Minibinder variants against Prophage pi2 protein 38

A phenylalanine stood out in the site on Prophage pi2 protein 38, lying on a strand next to a helix rich in glutamates. The designs against this site were minibinders of 70 residues. All structures and binding effects described here came from computation rather than measurement.

Target sequence: MKLSDLVDILSQANLPIAYRAFETGHVPQTPYLIYFESHPDIKRADDEQKYQIKSVTVELIFERKDEDLEETLEELLSKHQLVFEVSEESYIPTERLSVKPYTVYLY

Starting binder: QRYLNYNEGLVVVYRYREQGLSAEEIIEKMGRYSPGRVQRMVDGVDEMSEVFAERLLEIFPNPFEEFLAQ

On the target, F84 shared its strand with E85 and V86, and the helix carried E67, E71, E74, E75 and S78. A loop containing Q81, L82 and V83 joined the two, with Y105 and Y107 nearby. Each variant was made from the best binder so far, called the reference, and compared with it.

The first variant combined F52→A and E58→D in the binder's fourth helix. F52 had rested against target Q81, L82 and V83, while E58 had touched target R44 and hydrogen-bonded to target Y51. Relative to the starting design, predicted binding deteriorated sharply, and no reliable bound arrangement emerged. Removing the ring probably left a gap over the target loop, although the two mutations were not separated.

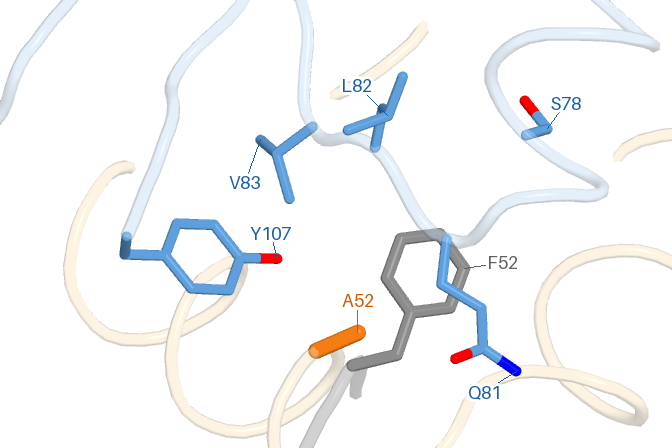
F52→A near target Q81, L82 and V83, with the old side chain in gray, the new one in orange and target residues in blue. Throughout, dashed lines are the polar contacts of just the one model drawn; the description keeps to bonds found in a majority of the models.

N7→Q lengthened an amide side chain in the binder's first helix. The asparagine had hydrogen-bonded to target S78 and the backbone of F84, and also lay against F84. This variant outperformed the reference in predicted binding and replaced it. Glutamine kept those contacts, added a hydrogen bond to the backbone of target L82 and touched V83. The extra reach apparently outweighed two losses, as binder N5 left target F84 and binder F52 left target L82.

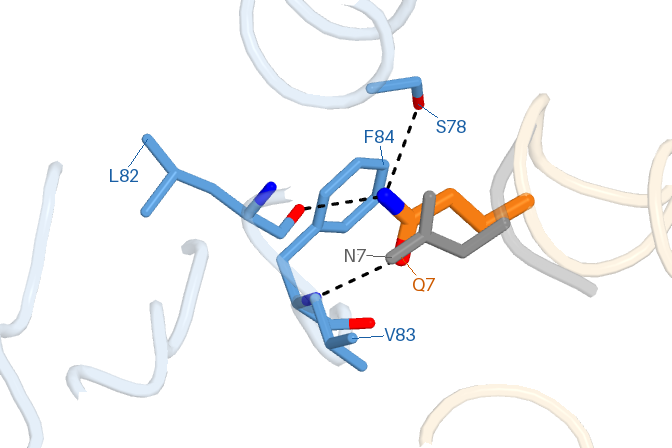
N7→Q beside target S78, L82, V83 and F84.

Y6→W enlarged the neighboring binder residue, which had lain against target E74, E75 and S78 and formed a backbone hydrogen bond to E74. Given this mutation, the binder was expected to bind about as well as before, so tyrosine stayed. Tryptophan kept the hydrogen bond and traded target S78 for E71, while binder R40 lost its packing against target E75. The larger ring seemed only to redistribute contacts.

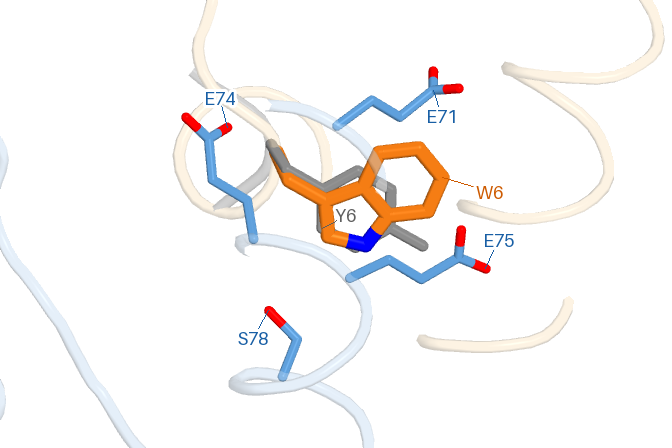
Y6→W beside target E71, E74, E75 and S78.

E58→Q removed the charge from a binder residue that, in the current reference, touched only target R44. Computed binding remained essentially unchanged, and the mutation was not kept. Glutamine made no lasting contact with the target, which suggested that this position contributed little.

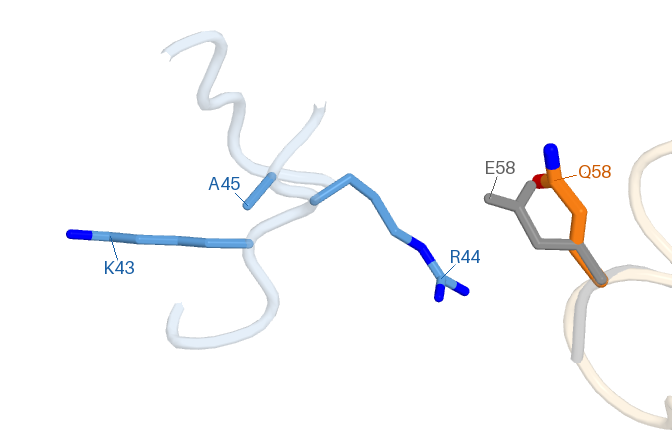
E58→Q near target K43, R44 and A45.

F52→T put a small, branched, polar residue in place of the binder ring covering target Q81 and V83. The variant's modelled binding fell far below that of the reference, and its position on the target was uncertain. As a lone mutation, it pointed directly to the importance of F52. Threonine probably could not span the same surface, and it is also less comfortable in a helix.

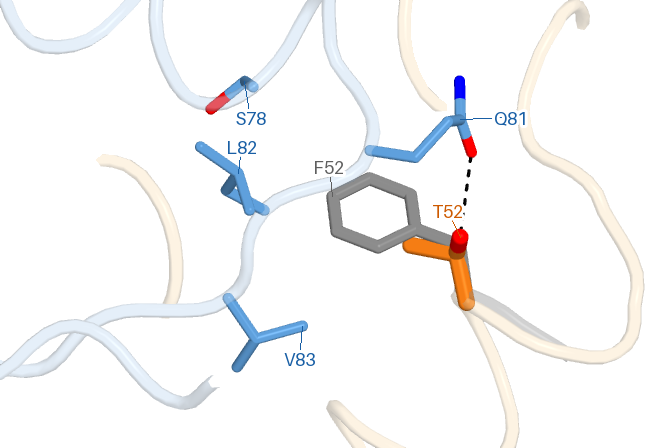
F52→T near target S78, Q81, L82 and V83.

N5→L and F60→Q altered two binder loop residues, which had touched target V86 and E85 respectively. With this pair, the binder was predicted to bind far less well, and no trustworthy complex was obtained. One mutation removed a polar amide and the other an aromatic ring, and either could have unsettled its loop.

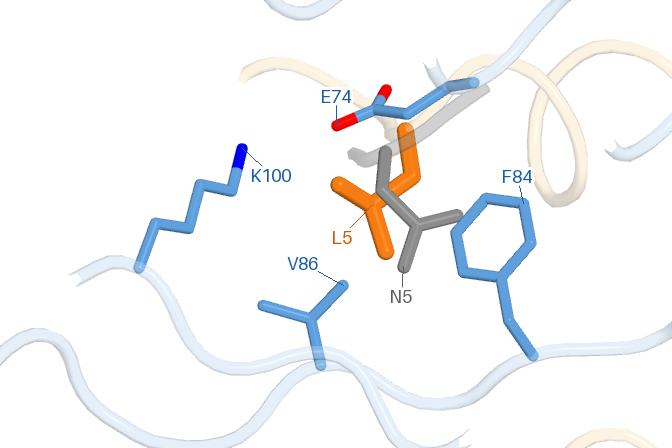
N5→L near target E74, F84, V86 and K100.

Y3→R and Y6→H replaced two binder tyrosines. Y3, in a loop, had no stable target contact, while Y6 lay along target E74, E75 and S78. Predicted binding improved greatly, and this variant became the reference, carrying Q7 with it. R3 formed a salt bridge with target E67. H6 kept the backbone hydrogen bond to target E74, added a hydrogen bond to E71 and lay against E71, E74 and E75. Elsewhere, binder N5 regained target F84 and binder F60 lost target E85. A positive charge and a compact hydrogen-bonding ring both plausibly suited the acidic helix, but their shares of the gain could not be assigned.

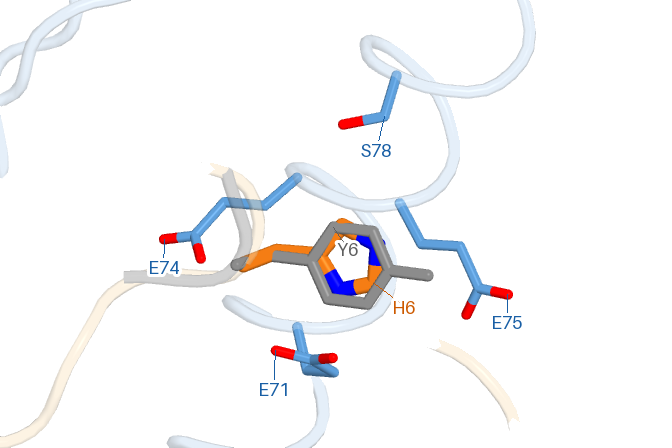
Y6→H beside target E71, E74, E75 and S78.

R3→E and Q7→K changed the binder arginine paired with target E67 and the glutamine bonded to target S78 and the backbone of L82 and F84. In the computation, this variant underperformed the reference by a wide margin and could not be placed with confidence. Glutamate would be expected to repel target E67, and lysine cannot both donate and accept hydrogen bonds as an amide does. Either could have accounted for the loss.

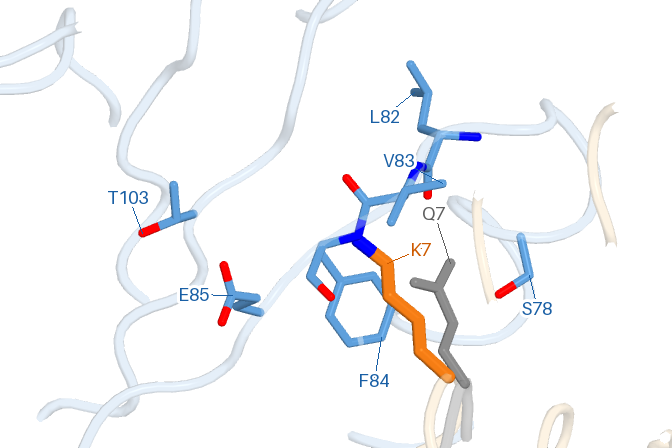
Q7→K laid onto the earlier design's pose, near target S78, L82, V83 and F84.

N5→L was next paired with R37→E. Binder N5 had touched target F84, and R37, in the third helix, had formed a salt bridge with target E71. Given both mutations, the binder was expected to bind much more weakly, and its docking was unresolved. Placing like charges together at E71 was a plausible cause, although leucine at position 5 had now appeared in two poor variants and could not be cleared.

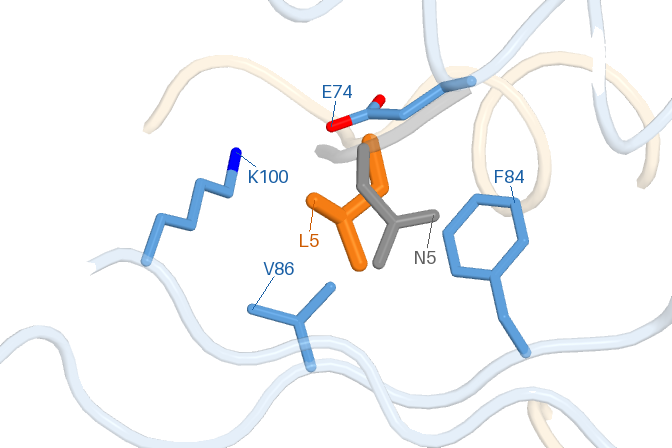
N5→L with target E74, F84, V86 and K100 around it.

Q7→W and I59→H changed the binder glutamine that bonded to the target backbone and a fourth-helix isoleucine that sat against target V83, E85 and Y105. Relative to the reference, modelled binding deteriorated severely, leaving no dependable contacts to inspect. Tryptophan may have been too bulky for the glutamine's place, and histidine too polar for the isoleucine's.

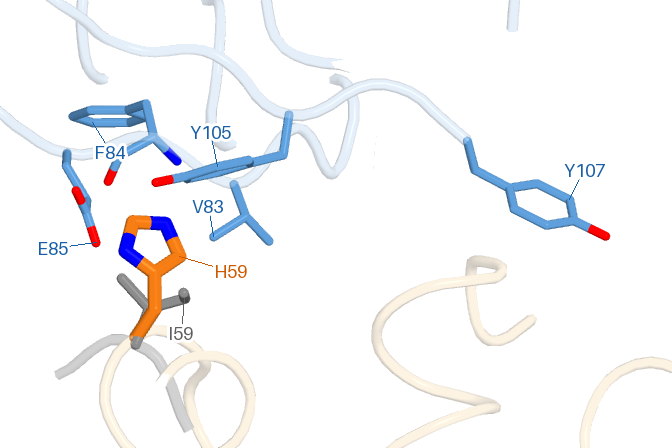
I59→H near target V83, E85, Y105 and Y107.

Q7→V and R37→H shortened two binder side chains, the first reaching target S78, L82, V83 and F84 and the second target E71. The variant's predicted binding trailed the reference badly, with no clear binding mode. Valine has no side-chain hydrogen-bonding groups and histidine is mostly neutral, so polar interactions were probably weakened at both positions.

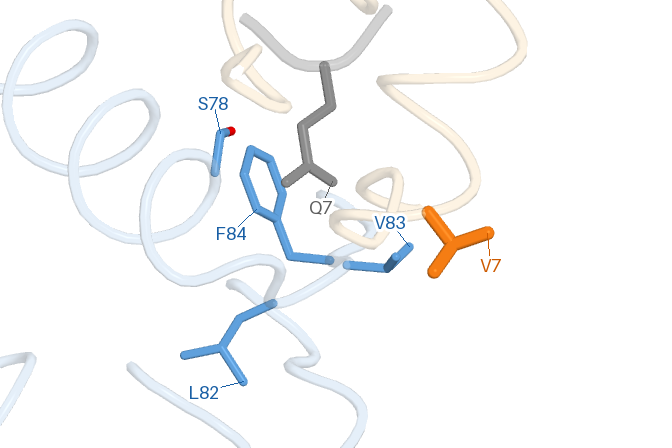
Q7→V laid onto the earlier design's pose, beside target S78, L82, V83 and F84.

H6→F replaced the binder histidine that hydrogen-bonded to target E71 and lay against E71, E74 and E75. With this mutation alone, the binder was predicted to bind far worse. Phenylalanine kept the backbone bond to E74 and sat as tyrosine had, against E74, E75 and S78, with no link to E71. Binder F52 also lost target S78. Of the rings tried here, only histidine hydrogen-bonded to E71, which suggested that this bond mattered more than simply touching E71 as tryptophan had.

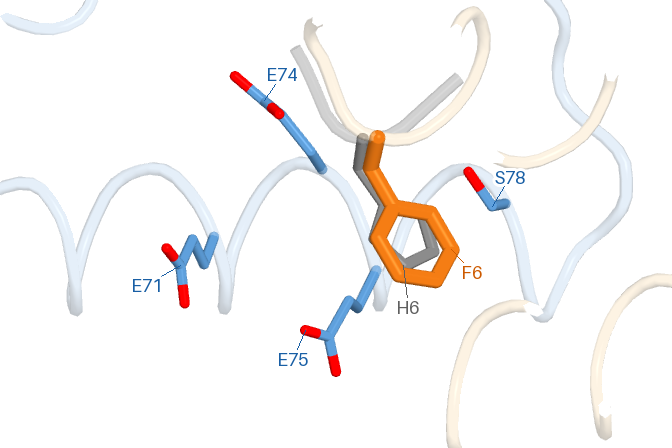
H6→F beside target E71, E74, E75 and S78.

F52→L substituted an aliphatic side chain for the binder ring, which in this reference touched target S78, Q81 and V83. Computed binding dropped steeply. Leucine still reached Q81 but lost the other two. Hydrophobicity alone appeared insufficient, and the breadth of the flat ring was the likelier requirement.

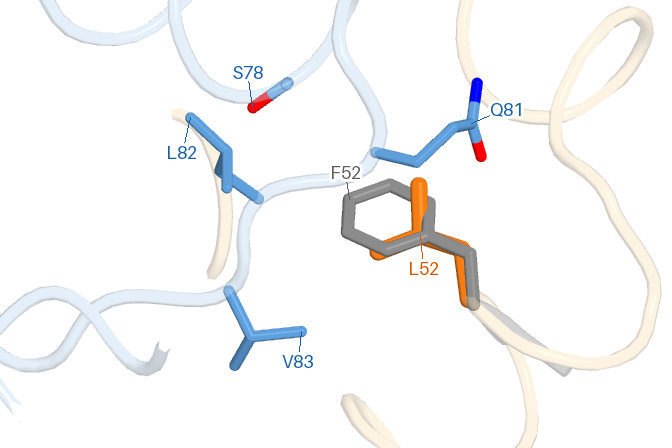
F52→L near target S78, Q81, L82 and V83.

F52→Q put a flexible amide where the same ring had met target S78, Q81 and V83. This variant greatly underperformed the reference in predicted binding, and no convincing placement was found. Glutamine could in principle have hydrogen-bonded to S78 or Q81, but that apparently did not make up for the missing aromatic surface.

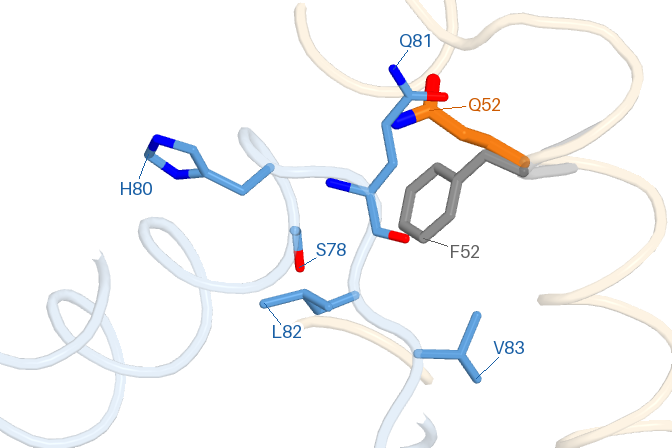
F52→Q laid onto the earlier design's pose, near target S78, Q81 and V83.

Q7→L and S49→L made two polar binder residues hydrophobic. Q7 had bonded to target S78 and the nearby backbone, and S49, in a loop, to target Q81. Given the two leucines, the binder was expected to bind much worse, and the geometry of the complex was in doubt. Neither side chain could have kept those hydrogen bonds, though the cost of changing S49 alone remained unknown.

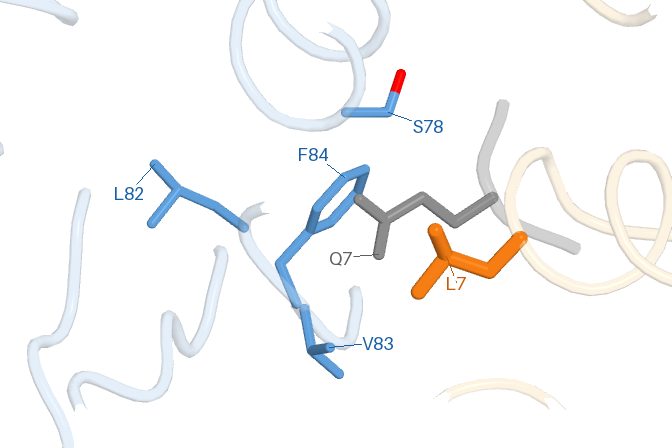
Q7→L beside target S78, L82, V83 and F84.

N5→S and F52→E changed the binder loop residue touching target F84 and the ring over target S78, Q81 and V83. Modelled binding deteriorated heavily, without a well-defined complex. A charge next to the nonpolar V83 was probably unfavorable, and the earlier replacements of F52 suggested that losing the ring was enough, whatever the serine did.

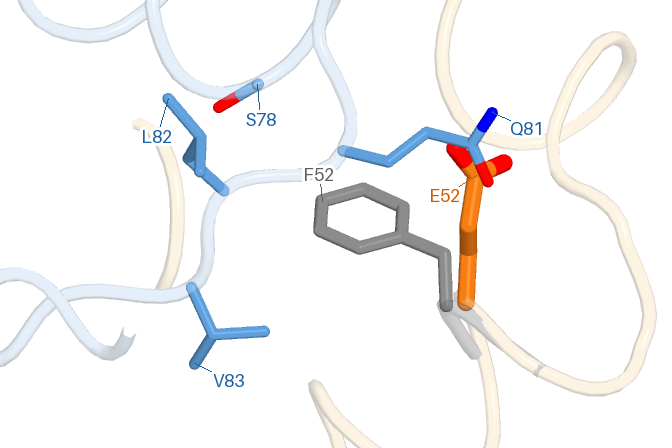
F52→E laid onto the earlier design's pose, near target S78, Q81, L82 and V83.

F52→S and R55→M lay about a turn apart in the binder's fourth helix, where F52 had covered target S78, Q81 and V83 and R55 had leaned on target Y107. The variant's computed binding fell far short of the reference, and its contacts could not be established. Serine's small size was a likely cause, so little could be inferred about methionine at position 55.

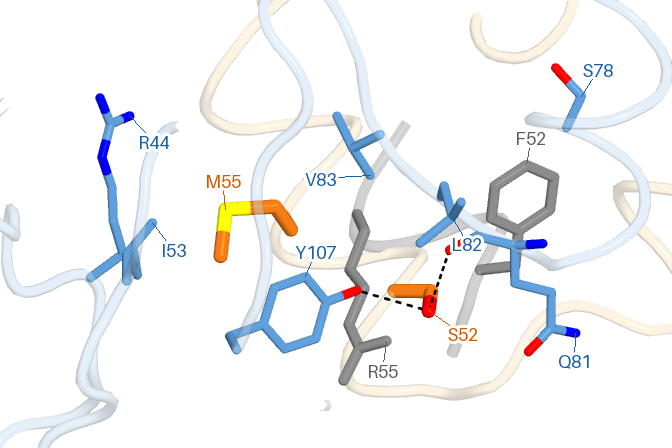
F52→S and R55→M near target S78, Q81, V83 and Y107.

R40→H replaced an arginine in the binder's third helix that formed a salt bridge with target E75. With histidine there, the binder was predicted to bind worse, though the loss was smaller than those at position 52. H40 still touched E75 and hydrogen-bonded to it. That bond probably replaced only part of the attraction between opposite charges.

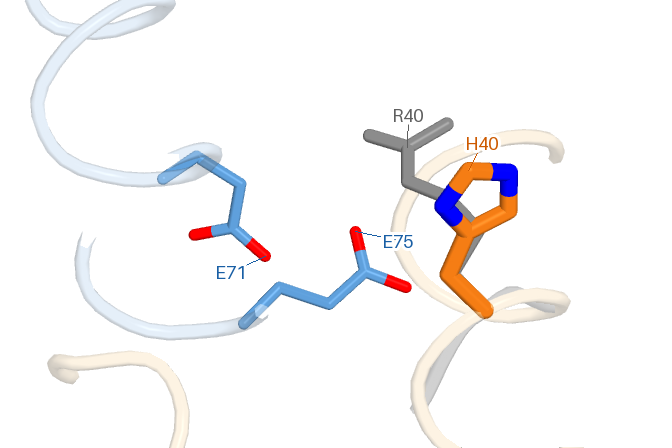
R40→H beside target E71 and E75.

R3→Y and Q7→N returned two binder positions to their starting residues. R3 had paired with target E67, and Q7 had contacted target S78, L82, V83 and F84. Relative to the reference, predicted binding deteriorated greatly. Tyrosine found no steady partner, and asparagine kept S78 and F84 but lost L82 and V83, while binder F60 regained target E85. The result agreed with the earlier advantage of glutamine and suggested a role for the salt bridge, although R3 was never changed alone.

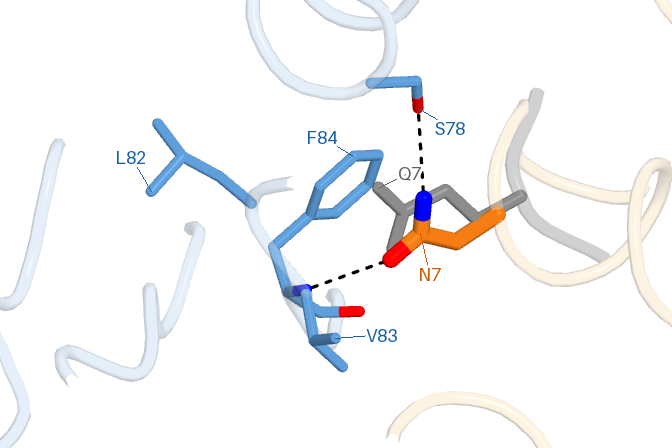
Q7→N beside target S78, L82, V83 and F84.

The best design overall carried Y3→R, Y6→H and N7→Q. It ranked far above the starting binder in predicted binding, and its interface was modelled with confidence.

Final binder: QRRLNHQEGLVVVYRYREQGLSAEEIIEKMGRYSPGRVQRMVDGVDEMSEVFAERLLEIFPNPFEEFLAQ

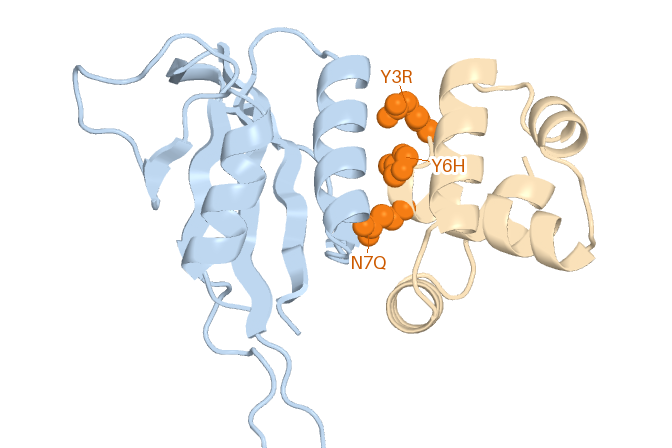
The whole final complex, with the target in pale blue, the binder in pale orange and the side chains that differ from the start as orange spheres.

Along the target's acidic helix, the predictions favored positive charges and hydrogen-bonding groups. Binder arginines at 3, 37 and 40 paired with target E67, E71 and E75 respectively, and histidine at 6 hydrogen-bonded to E71. Single mutations supported H6 and R40, whereas the evidence for R3 and R37 came only from paired changes.

At the target's loop and strand, the predictions favored glutamine at binder position 7, long enough to bond to target S78 and the backbone of both L82 and F84, and phenylalanine at 52, broad enough to cover target S78, Q81 and V83. Binder N5, S49, R55, L56 and I59 completed the interface without being tested individually, and position 58 tolerated glutamine. The changes to avoid, on these predictions, were a smaller or nonaromatic residue at 52, phenylalanine at 6, a shorter amide at 7 and histidine at 40. Less certainly, so were non-amide residues at 7, leucine at 5 and acidic residues facing the target's glutamates.